Designing a nanobody against an Arm DNA-binding domain-containing protein from Flavobacteriaceae

Target sequence: MQTNSTFSVLFFTRKPRGKSKNHSVYARVTINGKCSEISLKRSVSLNNWDSHKGRALGNNEKARVLNLYLDRVYNKFLDCHKQLIEEGISL

Starting nanobody, numbered sequentially along its chain: QVQLQESGGGLVQAGGSLRLSCAASEHTIIFYDLGWFRQAPGKEREFVAAIEAYGRSTYYADSVKGRFTISRDNAKRTQYLQMSSLKPEDTAVYYCAADLALEISTSPDEWDYWGQGTQVTVSS

A model of the two together, with the target as the first chain:
């Protein structure tokens, strides 16, 4: 039996409270209309962030590593959500 | 921000059992690997057990393998540590922990979120 559940993830940045030019990367997870924000403990300069795609910009190693991490986080969140649906757990 | 709260600690005779619980403040806990560490007086915090967010694989320190069982109930946002055949050397403060790591780590430095701890005392 399959339950209906909506699920989305948006990666975004927040300006830190200090003097750092690096912004903190967060995930906004929305499940059935309920939003939660999770710090990913990663940072990126604002000039190197694409807010429309929710990914780092550029063809350099730092961007590649961050985007690989974001892809893995997304897949982990997706897999965990699918597992919950299969177990019959609603949030 | 995830907040964790342990309960279930106490005094028990050697050979006895206890079940520790750790409740989370946020439903997003379902995305976290969960674990237990313990710290005896004068010693460093040491790994006890962990359970993955996805797939439910479990891991145990050699000193507790076969005696302790970790589990999680995502509907209740709670993880459990069932402790059996308790020994005086199991006496410690037990901490629950949570992390978004892609791999389980036995190092406390790798875990981002911690409860305040619950005392377990095993009398001889």
């Amino acid at each position: 039996m399959q339950t209906n559940s909506t699920f989305s993830v948006l990666f975004f940045t927040r300006k830190p409270r200090g003097k750092s030019k690096n912004h903190s990367v967060y995930a906004r997870v929305t499940i059935n209309g309920k939003c939660s924000e999770i710090s990913l403990k990663r940072s990126v300069s604002l000039n190197n962030w694409d807010s429309h795609k929710g990914r780092a910009l550029g063809n350099n190693e730092k961007a590649r590593v961050l985007n690989l991490y974001l892809d893995r986080v997304y897949n982990k969140f997706l897999d965990c959500h699918k597992q919950l649906i299969e177990e019959g757990i609603s949030l | 921000q995830v907040q964790l709260q342990e309960s279930g600690g106490g005094l028990v005779q050697a050979g006895g059992s206890l079940r520790l619980s750790c409740a989370a403040s946020e439903h997003t806990i379902i995305f976290y690997d969960l674990g237990w560490f313990r710290q005896a007086p004068g010693k460093e915090r040491e790994f006890v057990a962990a359970i993955e967010a996805y797939g439910r694989s479990t891991y145990y320190a050699d000193s507790v393998k076969g005696r302790f069982t970790i589990s999680r109930d995502n509907a209740k946002r709670t993880q459990y540590l069932q402790m059996s055949s308790l020994k005086p050397e199991d006496t410690a403060v037990y901490y629950c922990a949570a992390d978004l790591a892609l791999e389980i780590s036995t190092s406390p430095d790798e875990w981002d979120y911690w409860g305040q701890g619950t005392q377990v005392t095993v009398s001889s």

All structures and shifts in binding come from a computational model that scores predicted interfaces, not from measurement.

Trial 1. Problem: What does p.Phe31Ile, in the binder's CDR1, do to the starting design? Solution: It is predicted to diminish binding. Phenylalanine lies against target Phe7, Val29, Phe77 and Cys80, whereas isoleucine reaches only Phe77 and Cys80. Both are hydrophobic, so the smaller side chain probably fills this nonpolar patch less well. The starting design remains the running best.

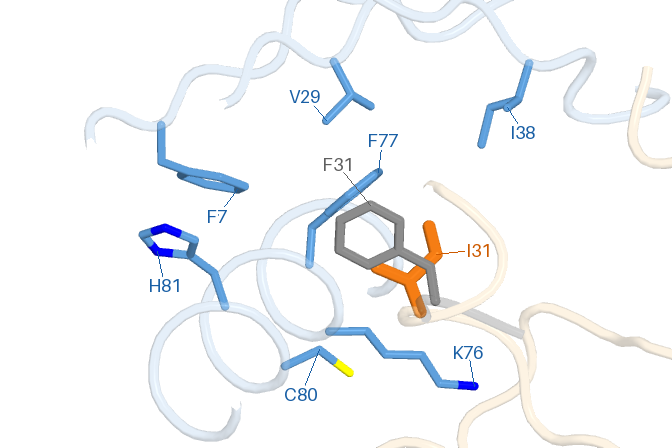
The p.Phe31Ile site with target Phe7, Val29, Phe77 and Cys80, showing the old side chain in gray, the new one in orange and target residues in blue. These views use one predicted model apiece and draw its polar contacts as dashes; the description keeps to bonds found in a majority of the models.

Trial 2. Problem: How does the binder fare with p.Leu100Ala in CDR3? Solution: It ranks about the same, and the change is not kept. Leucine rests on target Phe77, while alanine only grazes Ile38, Ser39, Tyr69 and Lys76. Binder Phe31 and Leu102 gain contacts, and His27 loses its hydrogen bond to target Ser36. Either leucine contributes little or these shifts make up for its loss.

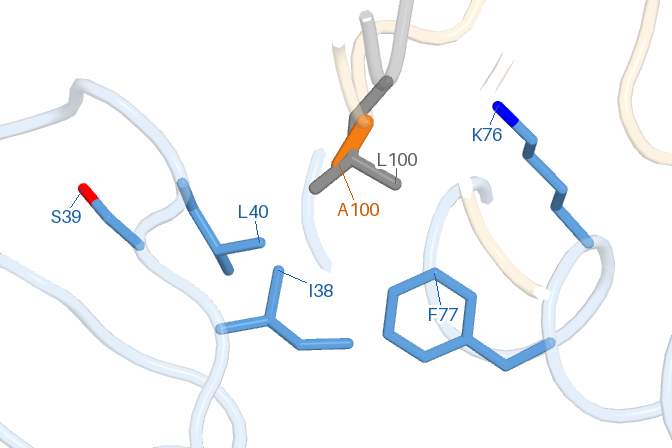
The p.Leu100Ala site with target Ile38, Ser39, Lys76 and Phe77.

Trial 3. Problem: What happens with p.Leu100Phe at the same position? Solution: Predicted affinity is higher. Phenylalanine keeps leucine's contact with target Phe77 and extends to Ile38, Leu40, Val73 and Lys76. The broad ring seems to fill a largely hydrophobic pocket between a strand and a helix. Binder Asp99 also gains a salt bridge to target Lys41. This design becomes the running best.

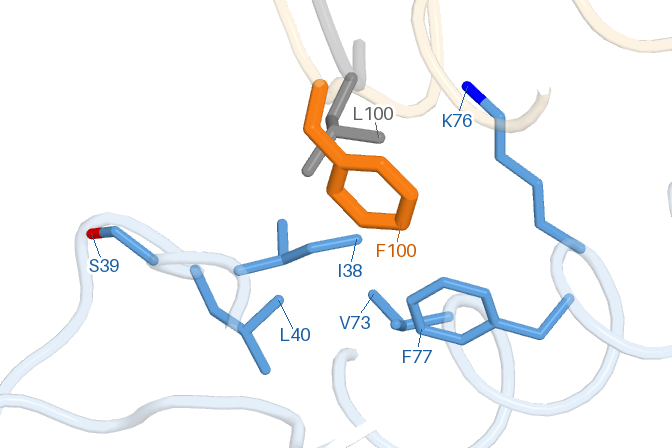
The p.Leu100Phe site with target Ile38, Leu40, Val73, Lys76 and Phe77.

Trial 4. Problem: What follows when p.Phe100Tyr adds a hydroxyl to that ring? Solution: The variant is a poorer predicted binder, so Phe100 stays. Tyrosine touches the same target residues and even adds a hydrogen bond to the backbone of Val73. The contacts alone do not explain the decline, though burying a hydroxyl in a tight, oily pocket may cost more than the bond returns.

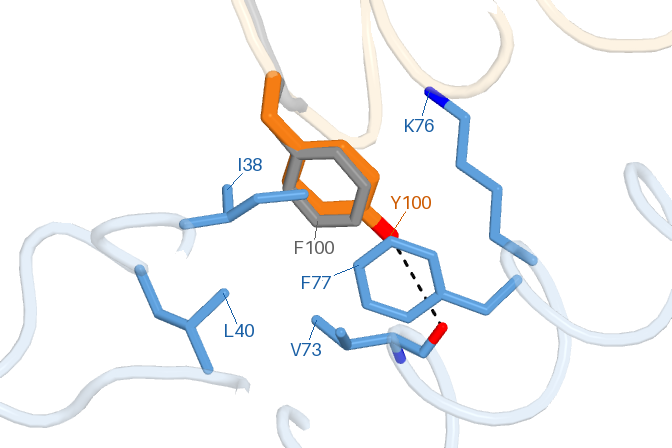
The p.Phe100Tyr site with target Ile38, Leu40, Val73, Lys76 and Phe77.

Trial 5. Problem: How does p.Glu110Tyr, farther along CDR3, compare with the running best? Solution: Predicted affinity is essentially unchanged, and Glu110 is retained. Glutamate only brushes target Lys41. The tyrosine variant has a backbone hydrogen bond to that lysine, and binder His27 regains its bond to target Ser36. Neither brings a clear benefit, and the side chain at 110 appears peripheral.

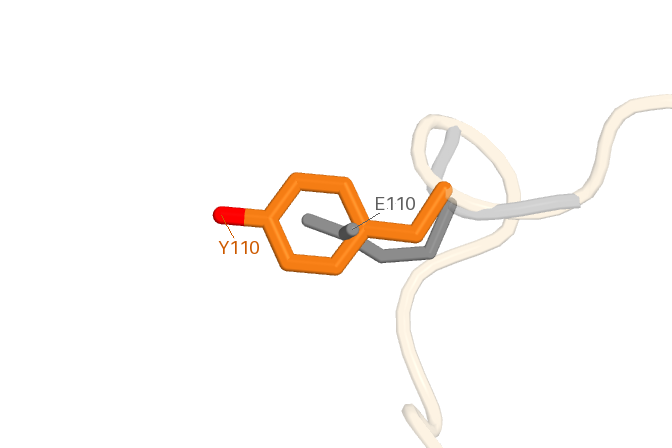
The p.Glu110Tyr site, with no target residue near enough to be drawn.

Trial 6. Problem: What is the joint effect of p.Phe100Leu and p.Ser107Asp, both in CDR3? Solution: The pair is inferior by the score and is dropped. Leucine retreats to target Phe77 alone, and binder Asp99 loses its salt bridge to target Lys41. Neither serine nor aspartate at 107 holds a steady contact. Lost packing at 100 is the likelier cause, although this trial cannot separate the changes.

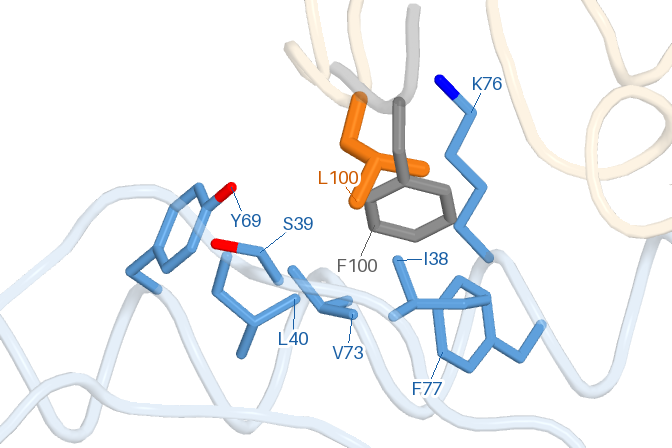
The p.Phe100Leu site with target Ile38, Leu40, Val73, Lys76 and Phe77.

Trial 7. Problem: Where does p.Tyr54Ser, in CDR2, leave the design? Solution: It ranks better and becomes the running best. Tyrosine lies against target Asp79, Cys80 and Gln83, while serine merely skims Cys80 and Gln83. Binder Arg56 moves its salt bridge from target Glu87 to Asp79, Ala53 and Gly55 lose backbone hydrogen bonds to target Gln83, and His27 and Phe31 gain contacts with target Ser36. These trades offer no simple explanation, but removing the ring may let the binder settle more comfortably.

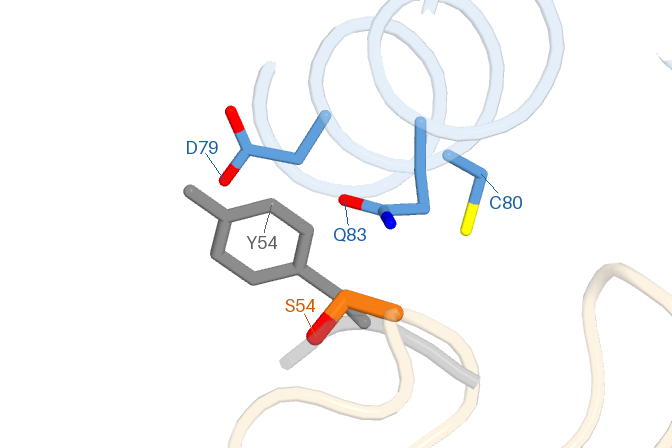
The p.Tyr54Ser site with target Asp79, Cys80 and Gln83.

Trial 8. Problem: With Ser54 in place, what does p.Phe100Leu do by itself? Solution: Predicted affinity is far lower, so Phe100 remains. Leucine keeps only target Phe77, giving up Ile38, Leu40, Val73, Lys76 and a backbone hydrogen bond to Lys41. CDR1 also loses packing against target Lys34 and Ser36. With no accompanying change, the decline belongs to position 100, whose ring may also steady neighboring contacts.

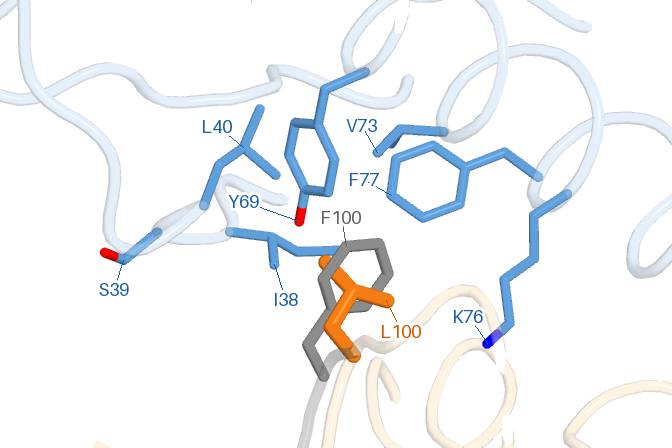
The p.Phe100Leu site with target Ile38, Leu40, Val73, Lys76 and Phe77.

Trial 9. Problem: How does the design respond to p.Leu102Ala in CDR3? Solution: The change is predicted to diminish binding and is set aside. Leucine lies along a target helix, touching Tyr69, Arg72, Val73 and Lys76. Alanine retains only Tyr69 and Arg72, and binder Phe31 loses contact with target Ser36. A methyl group is probably too short to cover this surface.

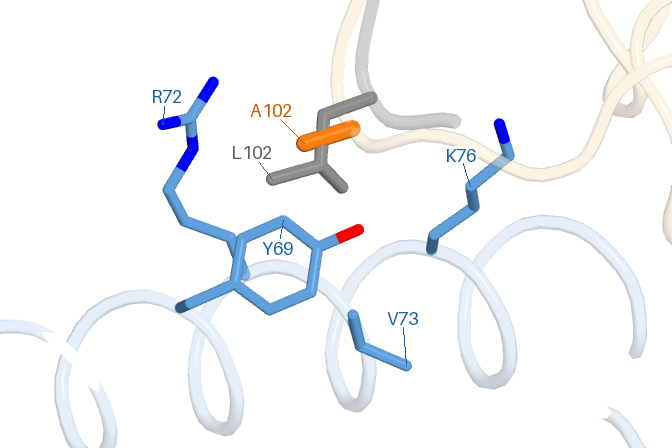
The p.Leu102Ala site with target Tyr69, Arg72, Val73 and Lys76.

Trial 10. Problem: What comes of p.Thr28Trp in CDR1? Solution: The design ranks about level with the running best, which keeps Thr28. Threonine touches target Ser36, and tryptophan spreads across Val29, Ile31, Lys34, Cys35 and Ser36. However, binder His27 loses its hold on target Lys34 and Ser36, and binder Phe31 parts from Ser36 too. The large ring appears to replace its neighbors' contacts with little net gain.

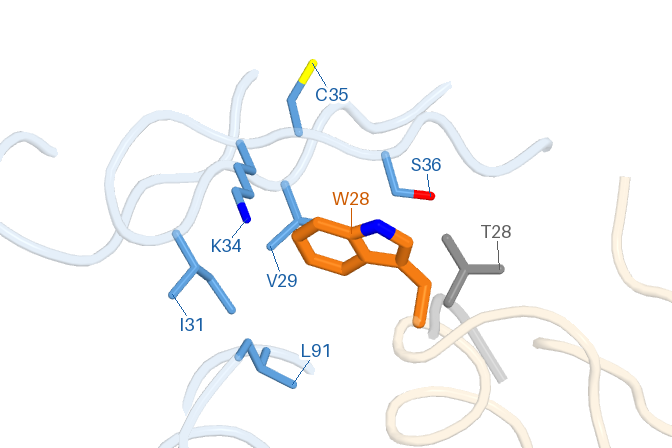
The p.Thr28Trp site with target Val29, Ile31, Lys34, Cys35 and Ser36.

Trial 11. Problem: What is the effect of p.Leu102Pro? Solution: The result is a poorer predicted binder, and Leu102 stays. Like alanine, proline keeps target Tyr69 and Arg72 but misses Val73 and Lys76. Its ring curls back onto the backbone, so it probably lacks the reach despite being nonpolar, and it may constrain the loop as well.

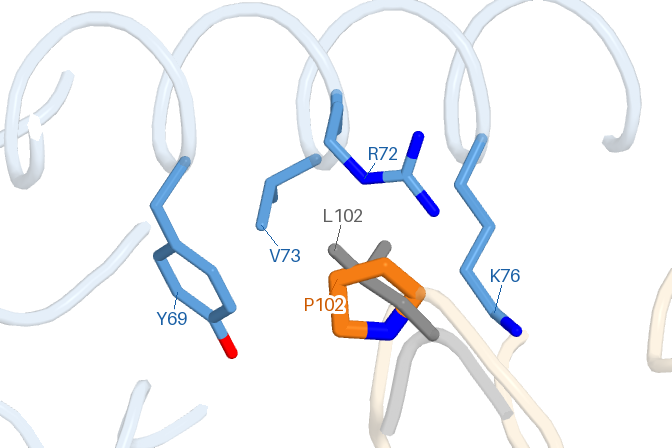
The p.Leu102Pro site with target Tyr69, Arg72, Val73 and Lys76.

Trial 12. Problem: How does p.Leu102Gln compare with the running best? Solution: It ranks far worse and is discarded. Glutamine also holds target Tyr69 and Arg72 while losing Val73 and Lys76. Since alanine and proline lose the same contacts, these do not account for the steeper fall. A polar amide may be especially costly on a surface that suits leucine's branched hydrocarbon.

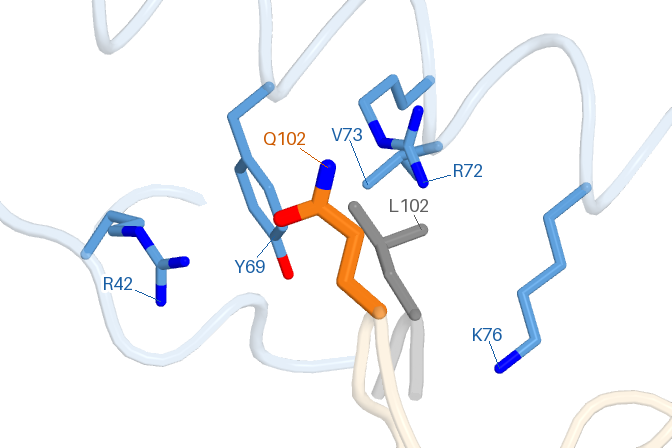
The p.Leu102Gln site with target Tyr69, Arg72, Val73 and Lys76.

Trial 13. Problem: What does p.Phe100Pro do to the design? Solution: It is predicted to diminish binding sharply, leaving the running best as it is. Proline touches only target Ile38, abandoning Leu40, Val73, Lys76 and Phe77. The backbone hydrogen bond to target Lys41 also disappears. Proline's compact ring presumably leaves most of the pocket empty and may distort CDR3.

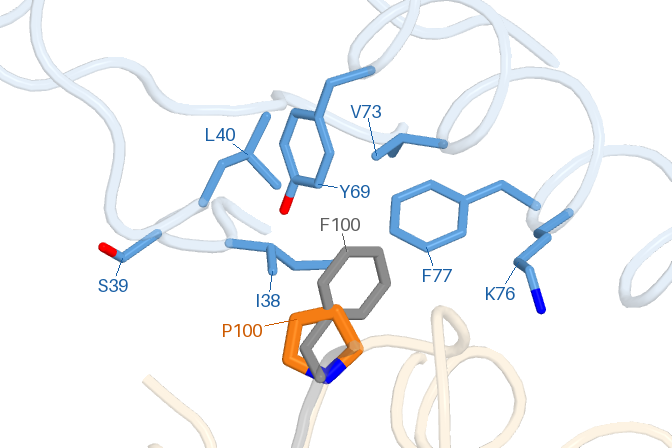
The p.Phe100Pro site with target Ile38, Leu40, Val73, Lys76 and Phe77.

Trial 14. Problem: How do p.Arg56Gly in CDR2 and p.Asp99Leu in CDR3 fare together? Solution: They are predicted to boost binding, and both enter the running best. The salt bridges from binder Arg56 to target Asp79 and from binder Asp99 to target Lys41 vanish. Glycine has no steady contact, and leucine hardly meets Lys41. Binder Leu102 loses target Lys76, but His27 gains target Leu91, and Thr28 gains target Ile38 and a hydrogen bond to Ser36. A better seated CDR1 may outweigh the lost ion pairs, though neither change can be credited alone.

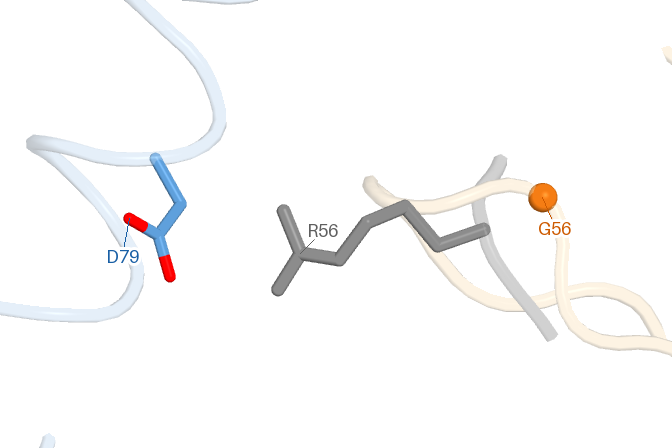
The p.Arg56Gly site with target Asp79.

Trial 15. Problem: What results from combining p.Asp33Tyr in CDR1 with p.Leu102Met in CDR3? Solution: The pair is markedly inferior by the score and is not kept. Tyrosine gives up aspartate's salt bridge to target Lys76 and finds no lasting partner. Methionine keeps target Tyr69 and Arg72 but loses Val73. The binder shifts on the target, and its His27 and Thr28 lose their hydrogen bonds to target Ser36. Either change, or both, could be responsible.

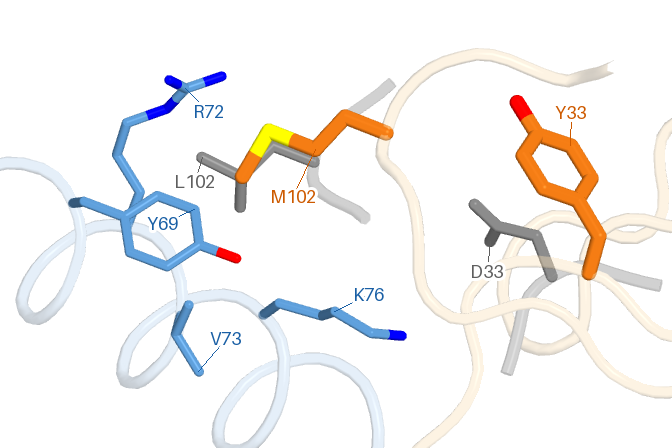
The p.Leu102Met and p.Asp33Tyr sites with target Tyr69, Arg72, Val73 and Lys76.

Trial 16. Problem: What happens when CDR2 receives p.Ala53Leu and p.Gly55Gln? Solution: Predicted affinity is lower, so Ala53 and Gly55 remain. Leucine rests on target Cys80, which alanine only grazes, but glutamine lacks the backbone hydrogen bond that Gly55 makes to target Gln83 in the running best. Binder Ser54 also loses the packing it now has against target Asp79 and Cys80. Added bulk may displace the loop, though the individual effects are unknown.

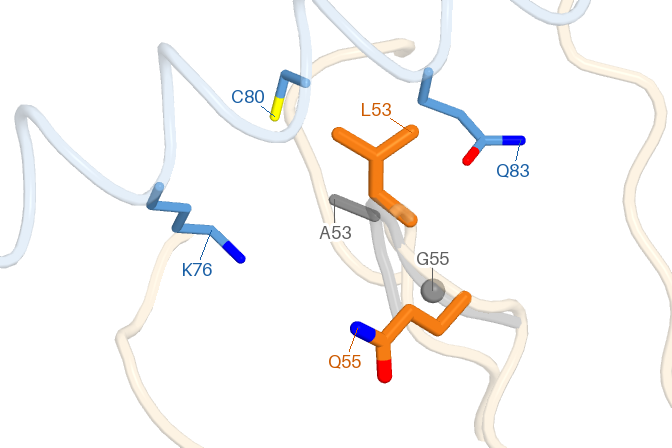
The p.Ala53Leu and p.Gly55Gln sites with target Lys76, Cys80 and Gln83.

Trial 17. Problem: How does the binder fare with p.Phe100Arg? Solution: It is a much poorer predicted binder, and the change is dropped. Arginine lies along target Ile38, Ser39, Leu40 and Lys41 and forms a hydrogen bond to the backbone of Ser39, but it loses Val73, Lys76 and Phe77. Its positive charge also sits near that of Lys41. Repulsion probably compounds the loss of hydrophobic packing.

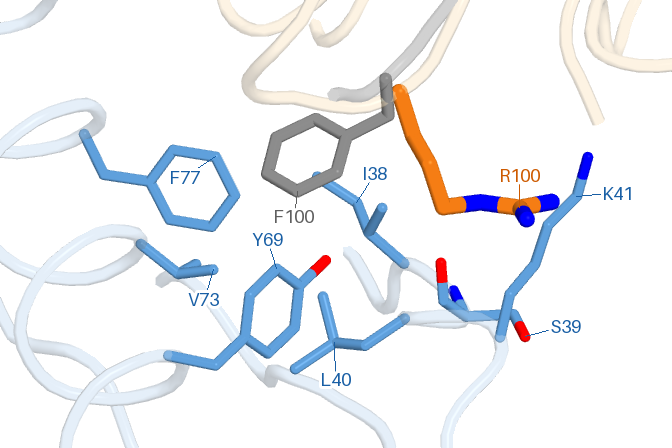
The p.Phe100Arg site with target Ile38, Ser39, Leu40, Lys41 and Phe77.

Trial 18. Problem: What is the outcome of p.Phe100Gly? Solution: The variant ranks far worse, and the running best stands. Glycine has no side chain to put in the pocket and keeps no steady contact with the target. Binder Glu103 gains a salt bridge to target Arg72 and binder Leu102 regains target Lys76, but CDR1 loses contacts with target Ser36 and Ile38. The gains apparently cannot replace the buried ring.

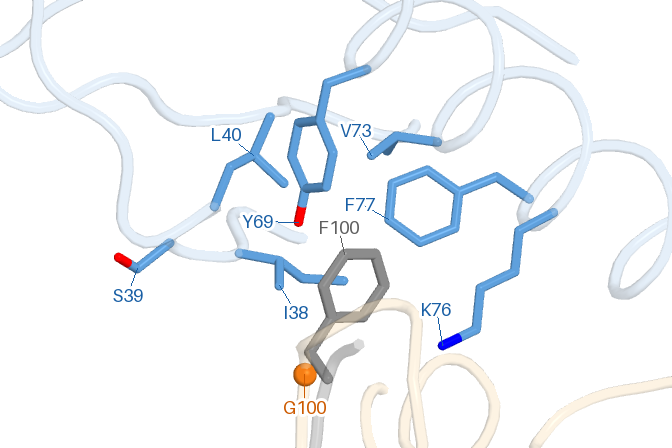
The p.Phe100Gly site with target Ile38, Leu40, Val73, Lys76 and Phe77.

The overall best is the design from trial 14, which carries p.Tyr54Ser, p.Arg56Gly, p.Asp99Leu and p.Leu100Phe. It ranks far better than the starting design, and its interface is predicted with confidence.

Final sequence: QVQLQESGGGLVQAGGSLRLSCAASEHTIIFYDLGWFRQAPGKEREFVAAIEASGGSTYYADSVKGRFTISRDNAKRTQYLQMSSLKPEDTAVYYCAALFALEISTSPDEWDYWGQGTQVTVSS

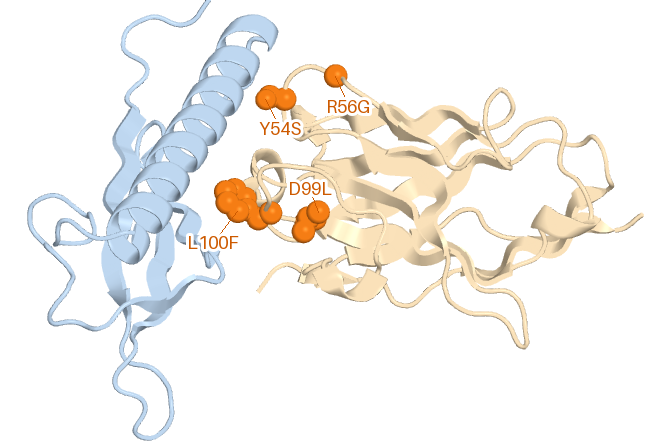
The whole final complex, with the target in pale blue, the binder in pale orange and the side chains that differ from the start as orange spheres.

The predictions favor a binder built around well-fitted hydrophobic side chains. Binder position 100 does best with phenylalanine, set among target Ile38, Leu40, Val73, Lys76 and Phe77. Smaller residues, a positive charge and even tyrosine's hydroxyl rank worse. Binder position 31 prefers phenylalanine to isoleucine against target Val29, Phe77 and Cys80. Binder position 102 suits leucine, which reaches target Val73 as well as Tyr69 and Arg72, while alanine, proline and especially glutamine are best avoided.

Around this core, the final model has binder His27 and Thr28 hydrogen bonded to target Ser36, binder Ile30 against target Leu84 and Leu91, and binder Asp33 and Asp112 paired with target Lys76 and Lys41, respectively. Their individual worth is not established. In CDR2 the predictions favor small residues beside the target helix bearing Asp79, Cys80 and Gln83, with serine at 54 and without the combined bulk of leucine at 53 and glutamine at 55. They give little reason to pursue extra salt bridges, hydrogen bonds or large peripheral rings at the expense of the hydrophobic core.